Mutating a helical minibinder against a Verrucomicrobiota peptidase domain

The surface covered by the binder was a patch of strands and loops, where exposed hydrophobic side chains lay among charged residues and accessible backbone groups. It belonged to a Peptidase S24/S26A/S26B/S26C domain-containing protein from Verrucomicrobiota.

Target sequence: MDSTHSHPLLPILDQIPHQPGRTFLHQVESDQWKELGVRKQDRLLIEFRPLKEGDLALILHHGQAILTRYHHLPQTTFTPPSPLQPIRKDDAVLQGVVTCLVRTM

Starting minibinder, 81 residues: SGPALRLFKLLMAMKPLFSPAIQEEIDFTRDRLGGKMEVVEEVKAEGDPELTEEVEELAEKAFEAQVKSLAANVAEDIRNQ

Co-folded model of the target and the binder:
């Protein structure tokens, strides 16, 4: 008697590490970040953690959420997509690092 | 940051008096603060004082900005009543 059944695949959201308060989902509202591989309607899992060179970091700058590439050297900067200029650490409020991108439908 | 924390504690104590949207924002702010503090404690336990100071500064700036935004939203909500 062969009784094999496949387990249901876990939904992708159930597989994403989530700790209440350490992460949140950010809904992308435009294609302004497509240079970074992020499209309108993507959902980004944002995690508050120490920054590493090359992280995709969501920051607030003048009250606006901006997705940037983090660079530690030669000095700490957050580089948004063109044509915006790099943003220095002191001018940014870190929201967290993109650890997962969810693109559906 | 003493002033931001004191203001936030007041808002939490007054939470039932606010609109549901403000109550949700207070809950979100509390949860985010907790998450940031957990990260700070984990980094601190790793024994890297420079990284600990950096993460503490990032968490404090983010919390202060969040409380400032919350306070502005509370004021706007009251003014529209």
């Amino acid at each position: 008697m062969d009784s094999t059944h496949s387990h249901p695949l876990l939904p992708i959201l159930d597989q994403i590490p989530h700790q209440p308060g350490r992460t949140f989902l950010h809904q992308v509202e435009s294609d302004q970040w497509k240079e970074l591989g992020v499209r309108k309607q993507d959902r980004l899992l944002i995690e508050f953690r120490p920054l590493k060179e090359g992280d995709l970091a969501l920051i607030l700058h003048h009250g606006q959420a901006i997705l940037t590439r983090y660079h530690h050297l030669p000095q700490t900067t957050f580089t948004p997509p063109s044509p915006l200029q790099p943003i220095r650490k002191d001018d940014a409020v870190l929201q967290g690092v993109v650890t997962c991108l969810v693109r559906t439908m | 940051s003493g002033p931001a924390l004191r203001l936030f504690k007041l808002l939490m104590a007054m939470k039932p008096l606010f609109s549901p949207a403000i109550q949700e924002e207070i809950d979100f702010t509390r949860d985010r603060l907790g998450g940031k503090m957990e990260v700070v404690e984990e980094v601190k336990a790793e024994g890297d004082p420079e990284l600990t100071e950096e993460v503490e500064e990032l968490a404090e700036k983010a919390f202060e900005a969040q409380v400032k935004s919350l306070a502005a939203n509370v004021a706007e909500d009251i003014r529209n009543q």

Binder helices 2 and 3 formed the starting interface. Their Lys36, Val39, Leu58 and Ala59 surrounded target Phe48, while binder Val43, Leu51 and Val55 covered target Pro50. Binder Phe28 and Arg32 lay against target Phe24, and binder Glu42 formed a salt bridge with target Arg22.

All structures and outcomes here were computed, with a prediction rather than an experiment deciding each verdict. A script chose the binder mutations, and each variant was built on and compared with the incumbent, the best design up to that point.

1. V39A/L58G was predicted to weaken binding. On helix 2, Ala39 kept the valine's contacts with target Arg22 and Phe48, but on helix 3, Gly58 lost target Leu94 and only grazed Phe48. The binder shifted, gaining a contact with target Lys89 while losing those with Ala92 and Val93. Lost packing and glycine's poor helix propensity were plausible causes.

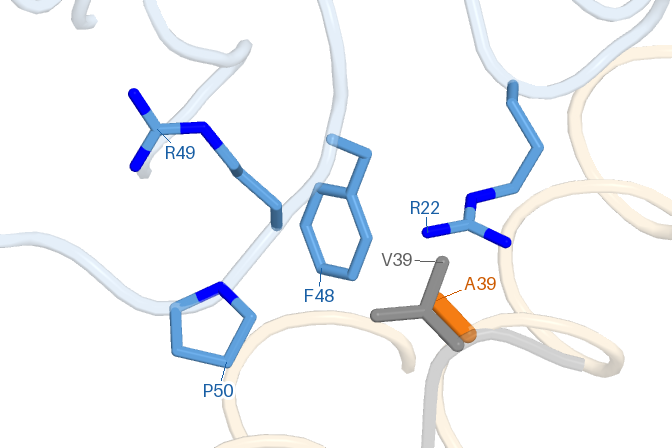
V39A, with the old side chain in gray, the new one in orange, and target Arg22, Phe48 and Pro50 in blue. These views use one predicted model apiece and draw its polar contacts as dashes; only those that persist from model to model count as bonds in the text.

2. D31N/E42Q, both on helix 2, gave a large predicted loss. Binder Asn31 gained a hydrogen bond to target Gln19, but Gln42 reduced the salt bridge with target Arg22 to a hydrogen bond, and the pose moved. The arginine may have needed a charged partner, although neither mutation was tested alone.

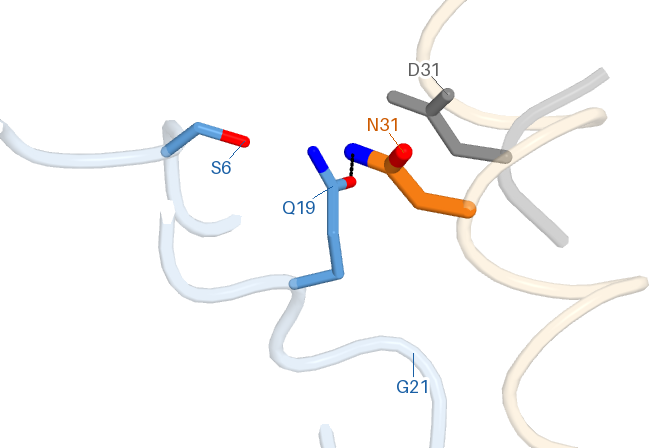
D31N beside target Ser6, Gln19 and Gly21.

3. K61Y/A62Y was predicted to destabilize the complex severely. On helix 3, Lys61 had hydrogen-bonded to the backbone of target Ala92, and Ala62 had just reached target Val93 and Leu94. The variant could not be placed reliably, so crowding by the two rings was only a guess.

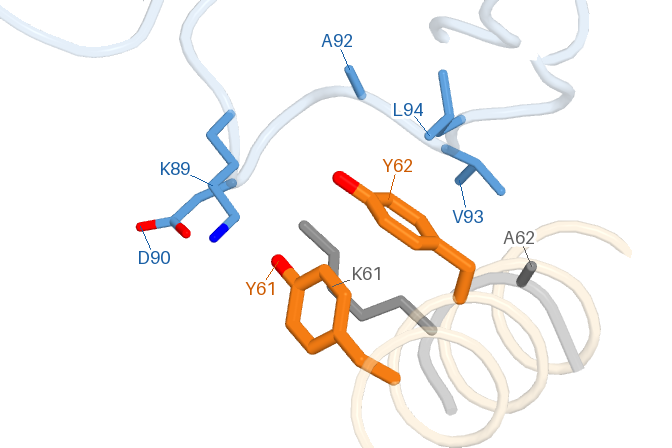
K61Y/A62Y near target Ala92, Val93 and Leu94.

4. G35A/K36M brought a predicted loss. On helix 2, Ala35 rested against target Gly21 and Arg22, which the glycine had hardly reached, and Met36 took over the lysine's packing against target Phe48. Binder Glu57 also gained a salt bridge to target Lys89. These apparently favorable contacts did not explain the result.

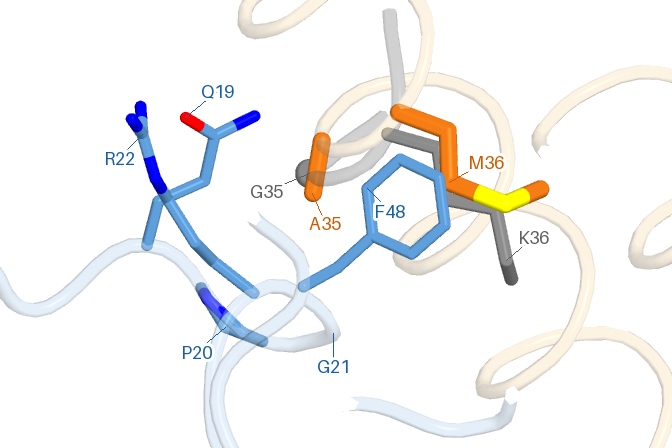
G35A/K36M with target Gly21, Arg22 and Phe48.

5. R32Y/A59T was predicted to weaken binding greatly, and no reliable pose emerged. Binder Arg32 had hydrogen-bonded to the backbone of target Gly21 and Gln95 while lying on Phe24, an arrangement tyrosine was unlikely to reproduce. A branched threonine may also have fitted poorly where binder Ala59 had met target Phe48.

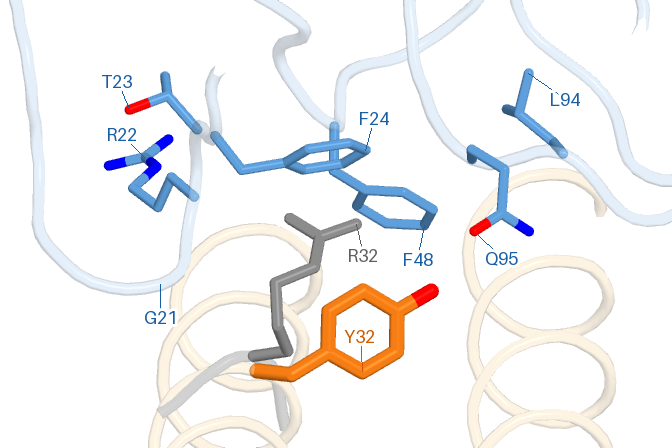
R32Y, laid onto the incumbent's pose, with target Gly21, Phe24 and Gln95.

6. With E54S/A65R, the predicted loss was large. On helix 3, Glu54 had skimmed target Tyr70 and Lys89, and Ala65 had sat against target Val93. The variant's placement was uncertain, but removing an acid near a lysine and putting a long cation beside a valine could each have hurt.

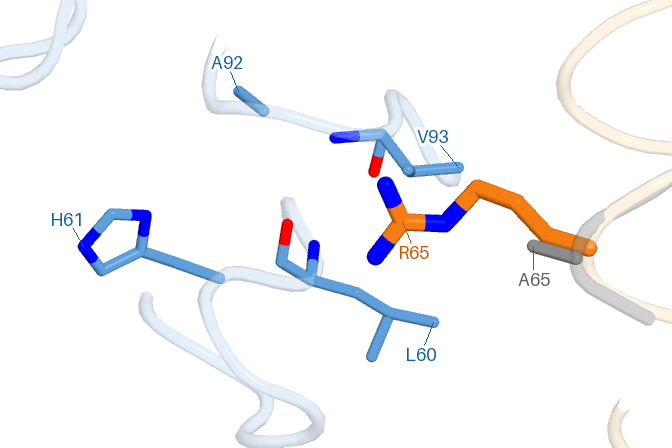
A65R, superposed on the incumbent's pose, near target Leu60 and Val93.

7. R32K/E38D was predicted to destabilize the complex, despite conserving both charges on helix 2. In a shifted pose, Lys32 still lay on target Phe24 but lacked the arginine's backbone hydrogen bonds, while Asp38, like the glutamate, scarcely met target Arg22. This suggested that the binder's guanidinium group offered more than charge.

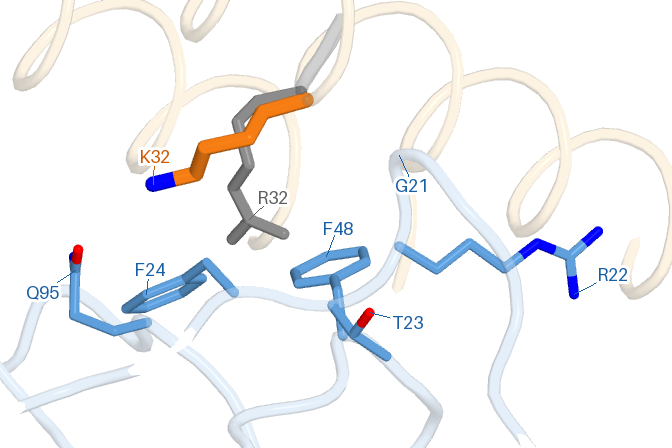
R32K among target Gly21, Phe24 and Gln95.

8. L58Q/A62L was predicted to strengthen binding and replaced the starting design as the incumbent. Binder Gln58 preserved the packing against target Phe48 and Leu94, while Leu62 reached target Phe48, Val93 and Gln95, where alanine had made little contact. The pose adjusted, bringing binder Val55 onto target Phe48 and easing binder Ala65 off target Val93. Fuller coverage of Phe48 may have helped, and both mutations were carried forward.

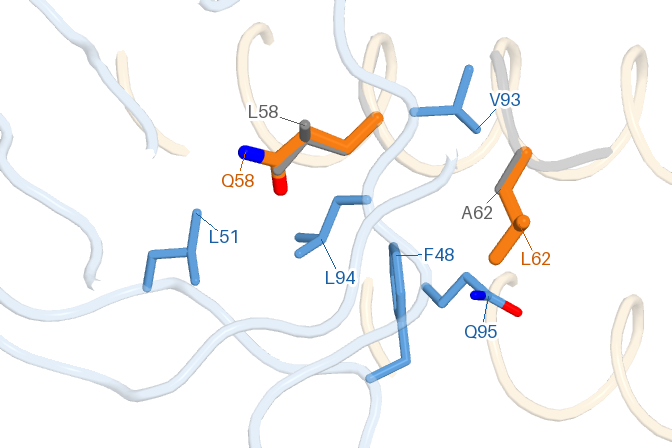
L58Q/A62L, with the old binder laid onto the new pose, against target Phe48, Val93, Leu94 and Gln95.

9. R32K/A65Q produced a large predicted loss. Binder Lys32 gave up both the backbone hydrogen bonds and the packing on target Phe24, retaining only a glancing contact with Gly21. Binder position 65 stayed peripheral, near target Leu60. The missing arginine was again the likelier cause.

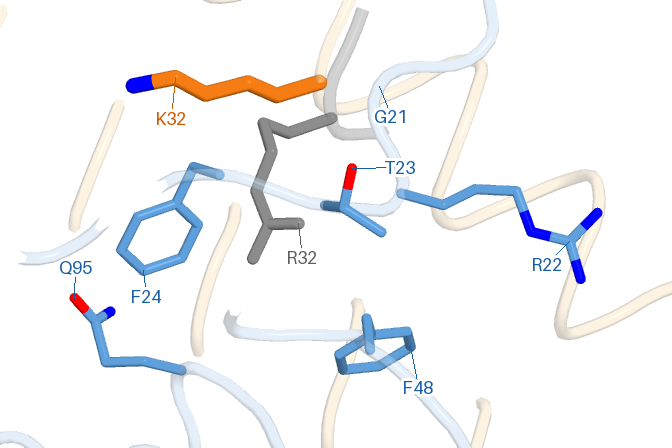
R32K with target Gly21, Arg22, Phe24 and Gln95.

10. K9Q/Q58F was predicted to weaken binding sharply. Position 9, on helix 1, had no consistent target contact before or after. Binder Phe58 left target Phe48 and Leu94 for His7 in a different binding mode, perhaps because the ring did not fit the space glutamine had occupied.

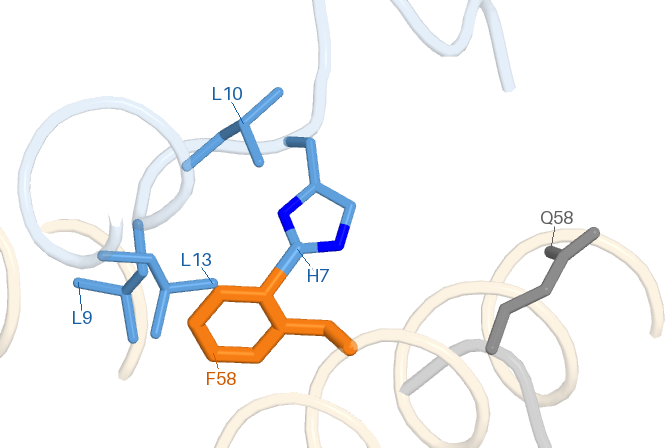
Q58F, with the old binder laid onto the new pose, near target His7, Leu9 and Leu10.

11. E38A/K61E left predicted binding essentially unchanged, and the incumbent stayed. Binder Ala38 lost the salt bridge that Glu38 made to target Arg22 in the incumbent. Binder Glu61 lost the lysine's hydrogen bond to target Ala92 and its packing on Val93. These contacts seemed dispensable, unless the two mutations had offsetting effects.

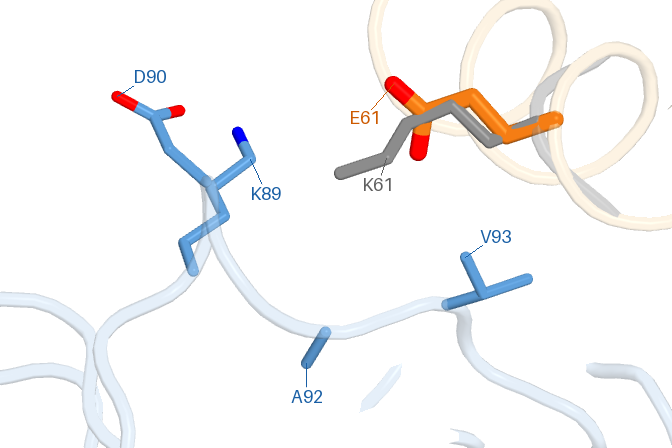
K61E beside target Lys89, Asp90, Ala92 and Val93.

12. D31P/L62R was predicted to destabilize the complex greatly, leaving no trustworthy pose. Binder Asp31 had rested on target Gln19, and binder Leu62 on target Phe48, Val93 and Gln95. Proline could have distorted helix 2, while arginine would have brought charge into a largely nonpolar contact.

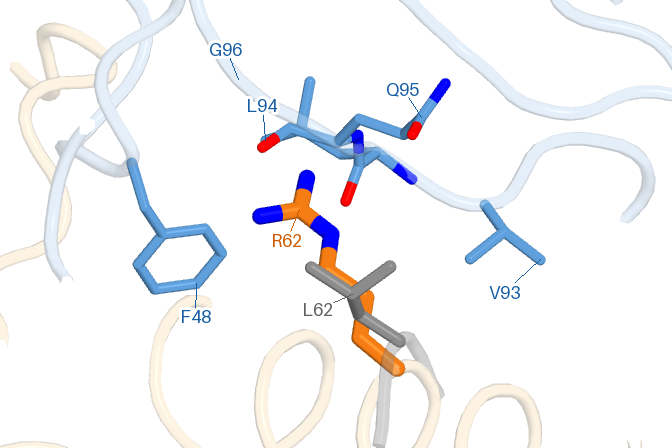
L62R, placed on the incumbent's pose, with target Phe48, Val93 and Gln95.

13. For D31E/Q58R, the prediction was a heavy loss, with the binder's position unresolved. Lengthening the acid beside target Gln19 looked like the milder change. Arginine at binder position 58, where glutamine had fitted against target Phe48 and Leu94, probably added too much bulk or partly buried charge.

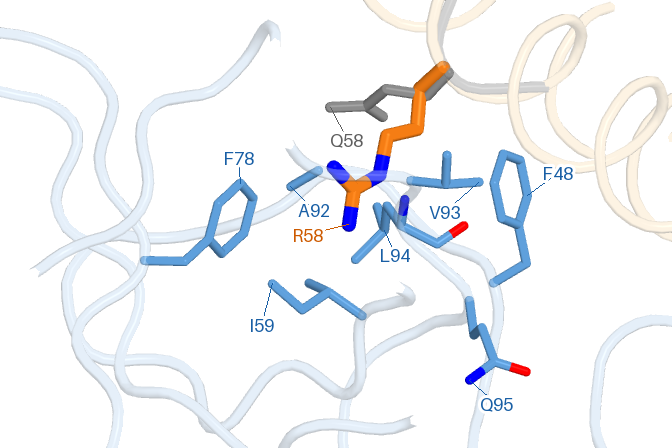
Q58R, overlaid on the incumbent's pose, among target Phe48, Val93 and Leu94.

14. M37F/E54D was predicted to weaken binding substantially, and it gave no dependable pose. Met37, on helix 2, had only brushed target Leu13, as binder Glu54 had target Lys89. Such slight contacts offered no clear explanation.

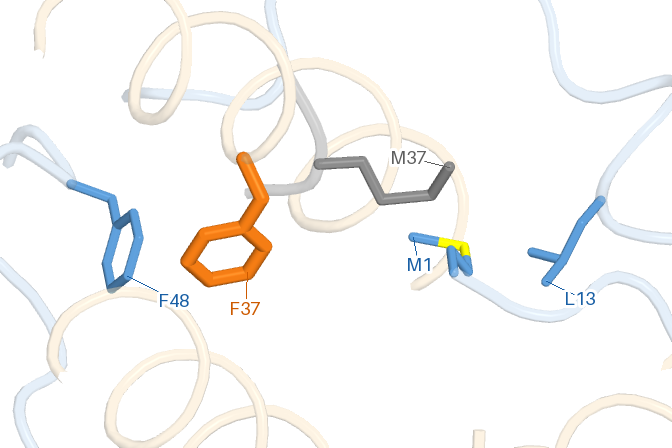
M37F, laid onto the incumbent's pose, with target Met1, Leu13 and Phe48.

15. A large predicted loss followed A13S/E54R, which could not be positioned with confidence. Ala13, on helix 1, had made no persistent target contact. Reversing the charge at binder position 54 might have repelled target Lys89, but charge alone could not account for the previous variant, which had kept an acid there.

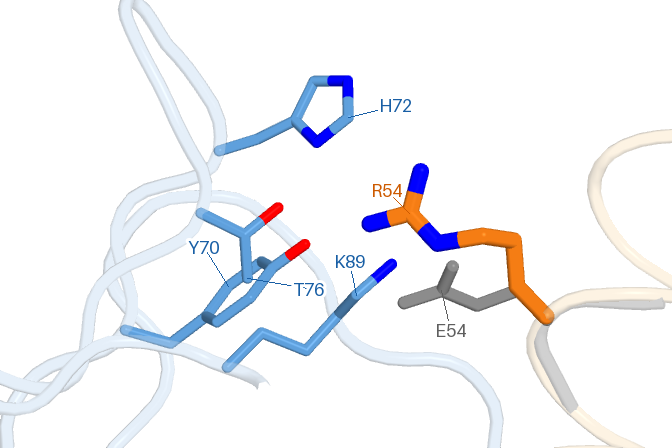
E54R, superposed on the incumbent's pose, near target Tyr70 and Lys89.

16. E57K/Q58L was predicted to destabilize the complex severely, and no credible pose remained. On helix 3, Glu57 had been close to the like-charged target Asp90, so lysine looked reasonable, and binder Leu58 had packed against target Phe48 and Leu94 in the starting design. The contacts left this unexplained, though leucine may have fitted differently beside binder Leu62.

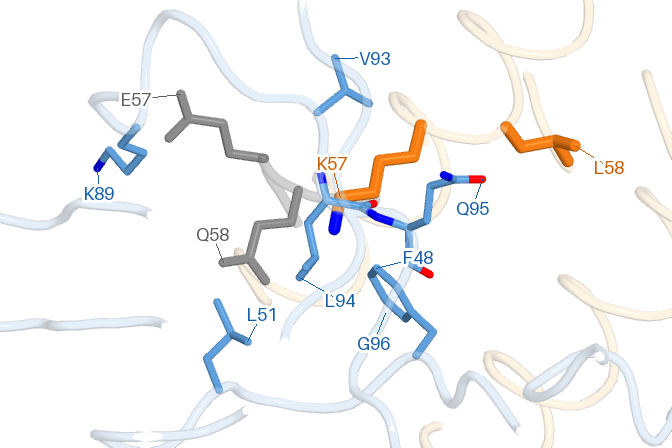
E57K/Q58L, placed on the incumbent's pose, with target Phe48, Lys89 and Leu94.

17. K36F/L62A delivered a predicted gain and became the incumbent. Binder Phe36 replaced the lysine against target Phe48, while the restored Ala62 only grazed target Val93 and Leu94. Binder Arg32 gained a further hydrogen bond to target Gln95. Aromatic packing may have made the leucine unnecessary, and the smaller alanine may have given Gln95 room, but the two effects were not separated.

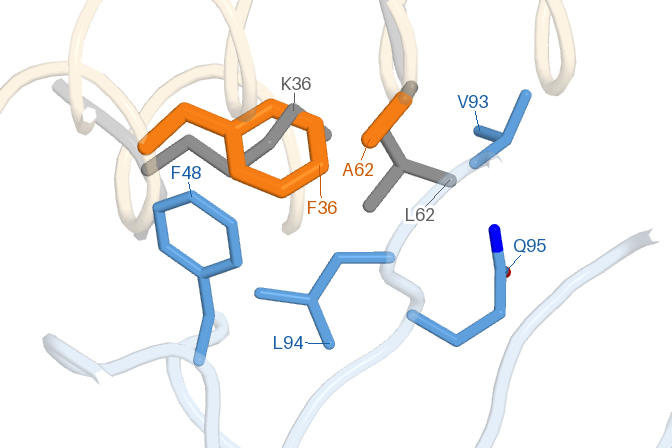
K36F/L62A with target Phe48, Val93, Leu94 and Gln95.

This last variant was the best overall. It differed from the start only by K36F/L58Q, yet represented a large predicted gain and had a confidently modelled interface.

Final sequence: SGPALRLFKLLMAMKPLFSPAIQEEIDFTRDRLGGFMEVVEEVKAEGDPELTEEVEEQAEKAFEAQVKSLAANVAEDIRNQ

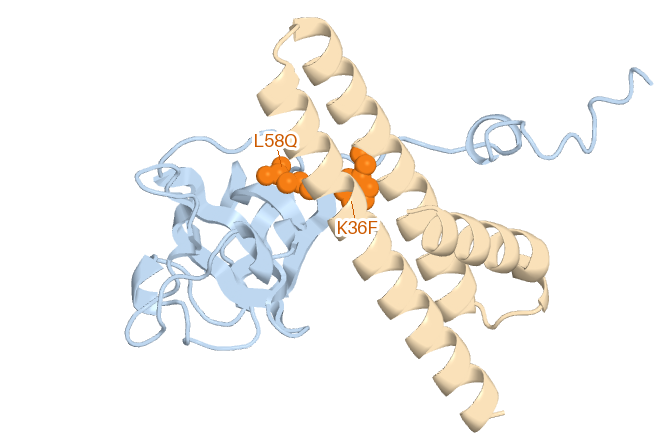
The whole final complex, with the target in pale blue, the binder in pale orange and the side chains that differ from the start as orange spheres.

The predictions favored a binder that enclosed target Phe48 with closely fitting, uncharged side chains: aromatic Phe36, compact Val39 and Val55, Gln58, which also met target Leu94, and small Ala59. Binder position 62 accommodated leucine alongside Lys36, but held alanine in the best design. Around this center, binder Val43 and Val55 covered target Pro50, and binder Phe28 covered target Phe24. Binder Lys9 and Met12 reached target Ile12, and binder Met37 met target Leu13.

Among the binder's polar residues, the predictions favored arginine at 32, for packing on target Phe24 and hydrogen bonding to Gln95, and probably glutamate at 42 opposite target Arg22. Binder Glu38 and Lys61 appeared more negotiable. Because mutations came in pairs, the warnings were inferences, but the predictions argued against replacing binder Arg32 or Glu54, against glycine, phenylalanine or arginine at 58, against tyrosine or arginine at 62, and against proline within helix 2.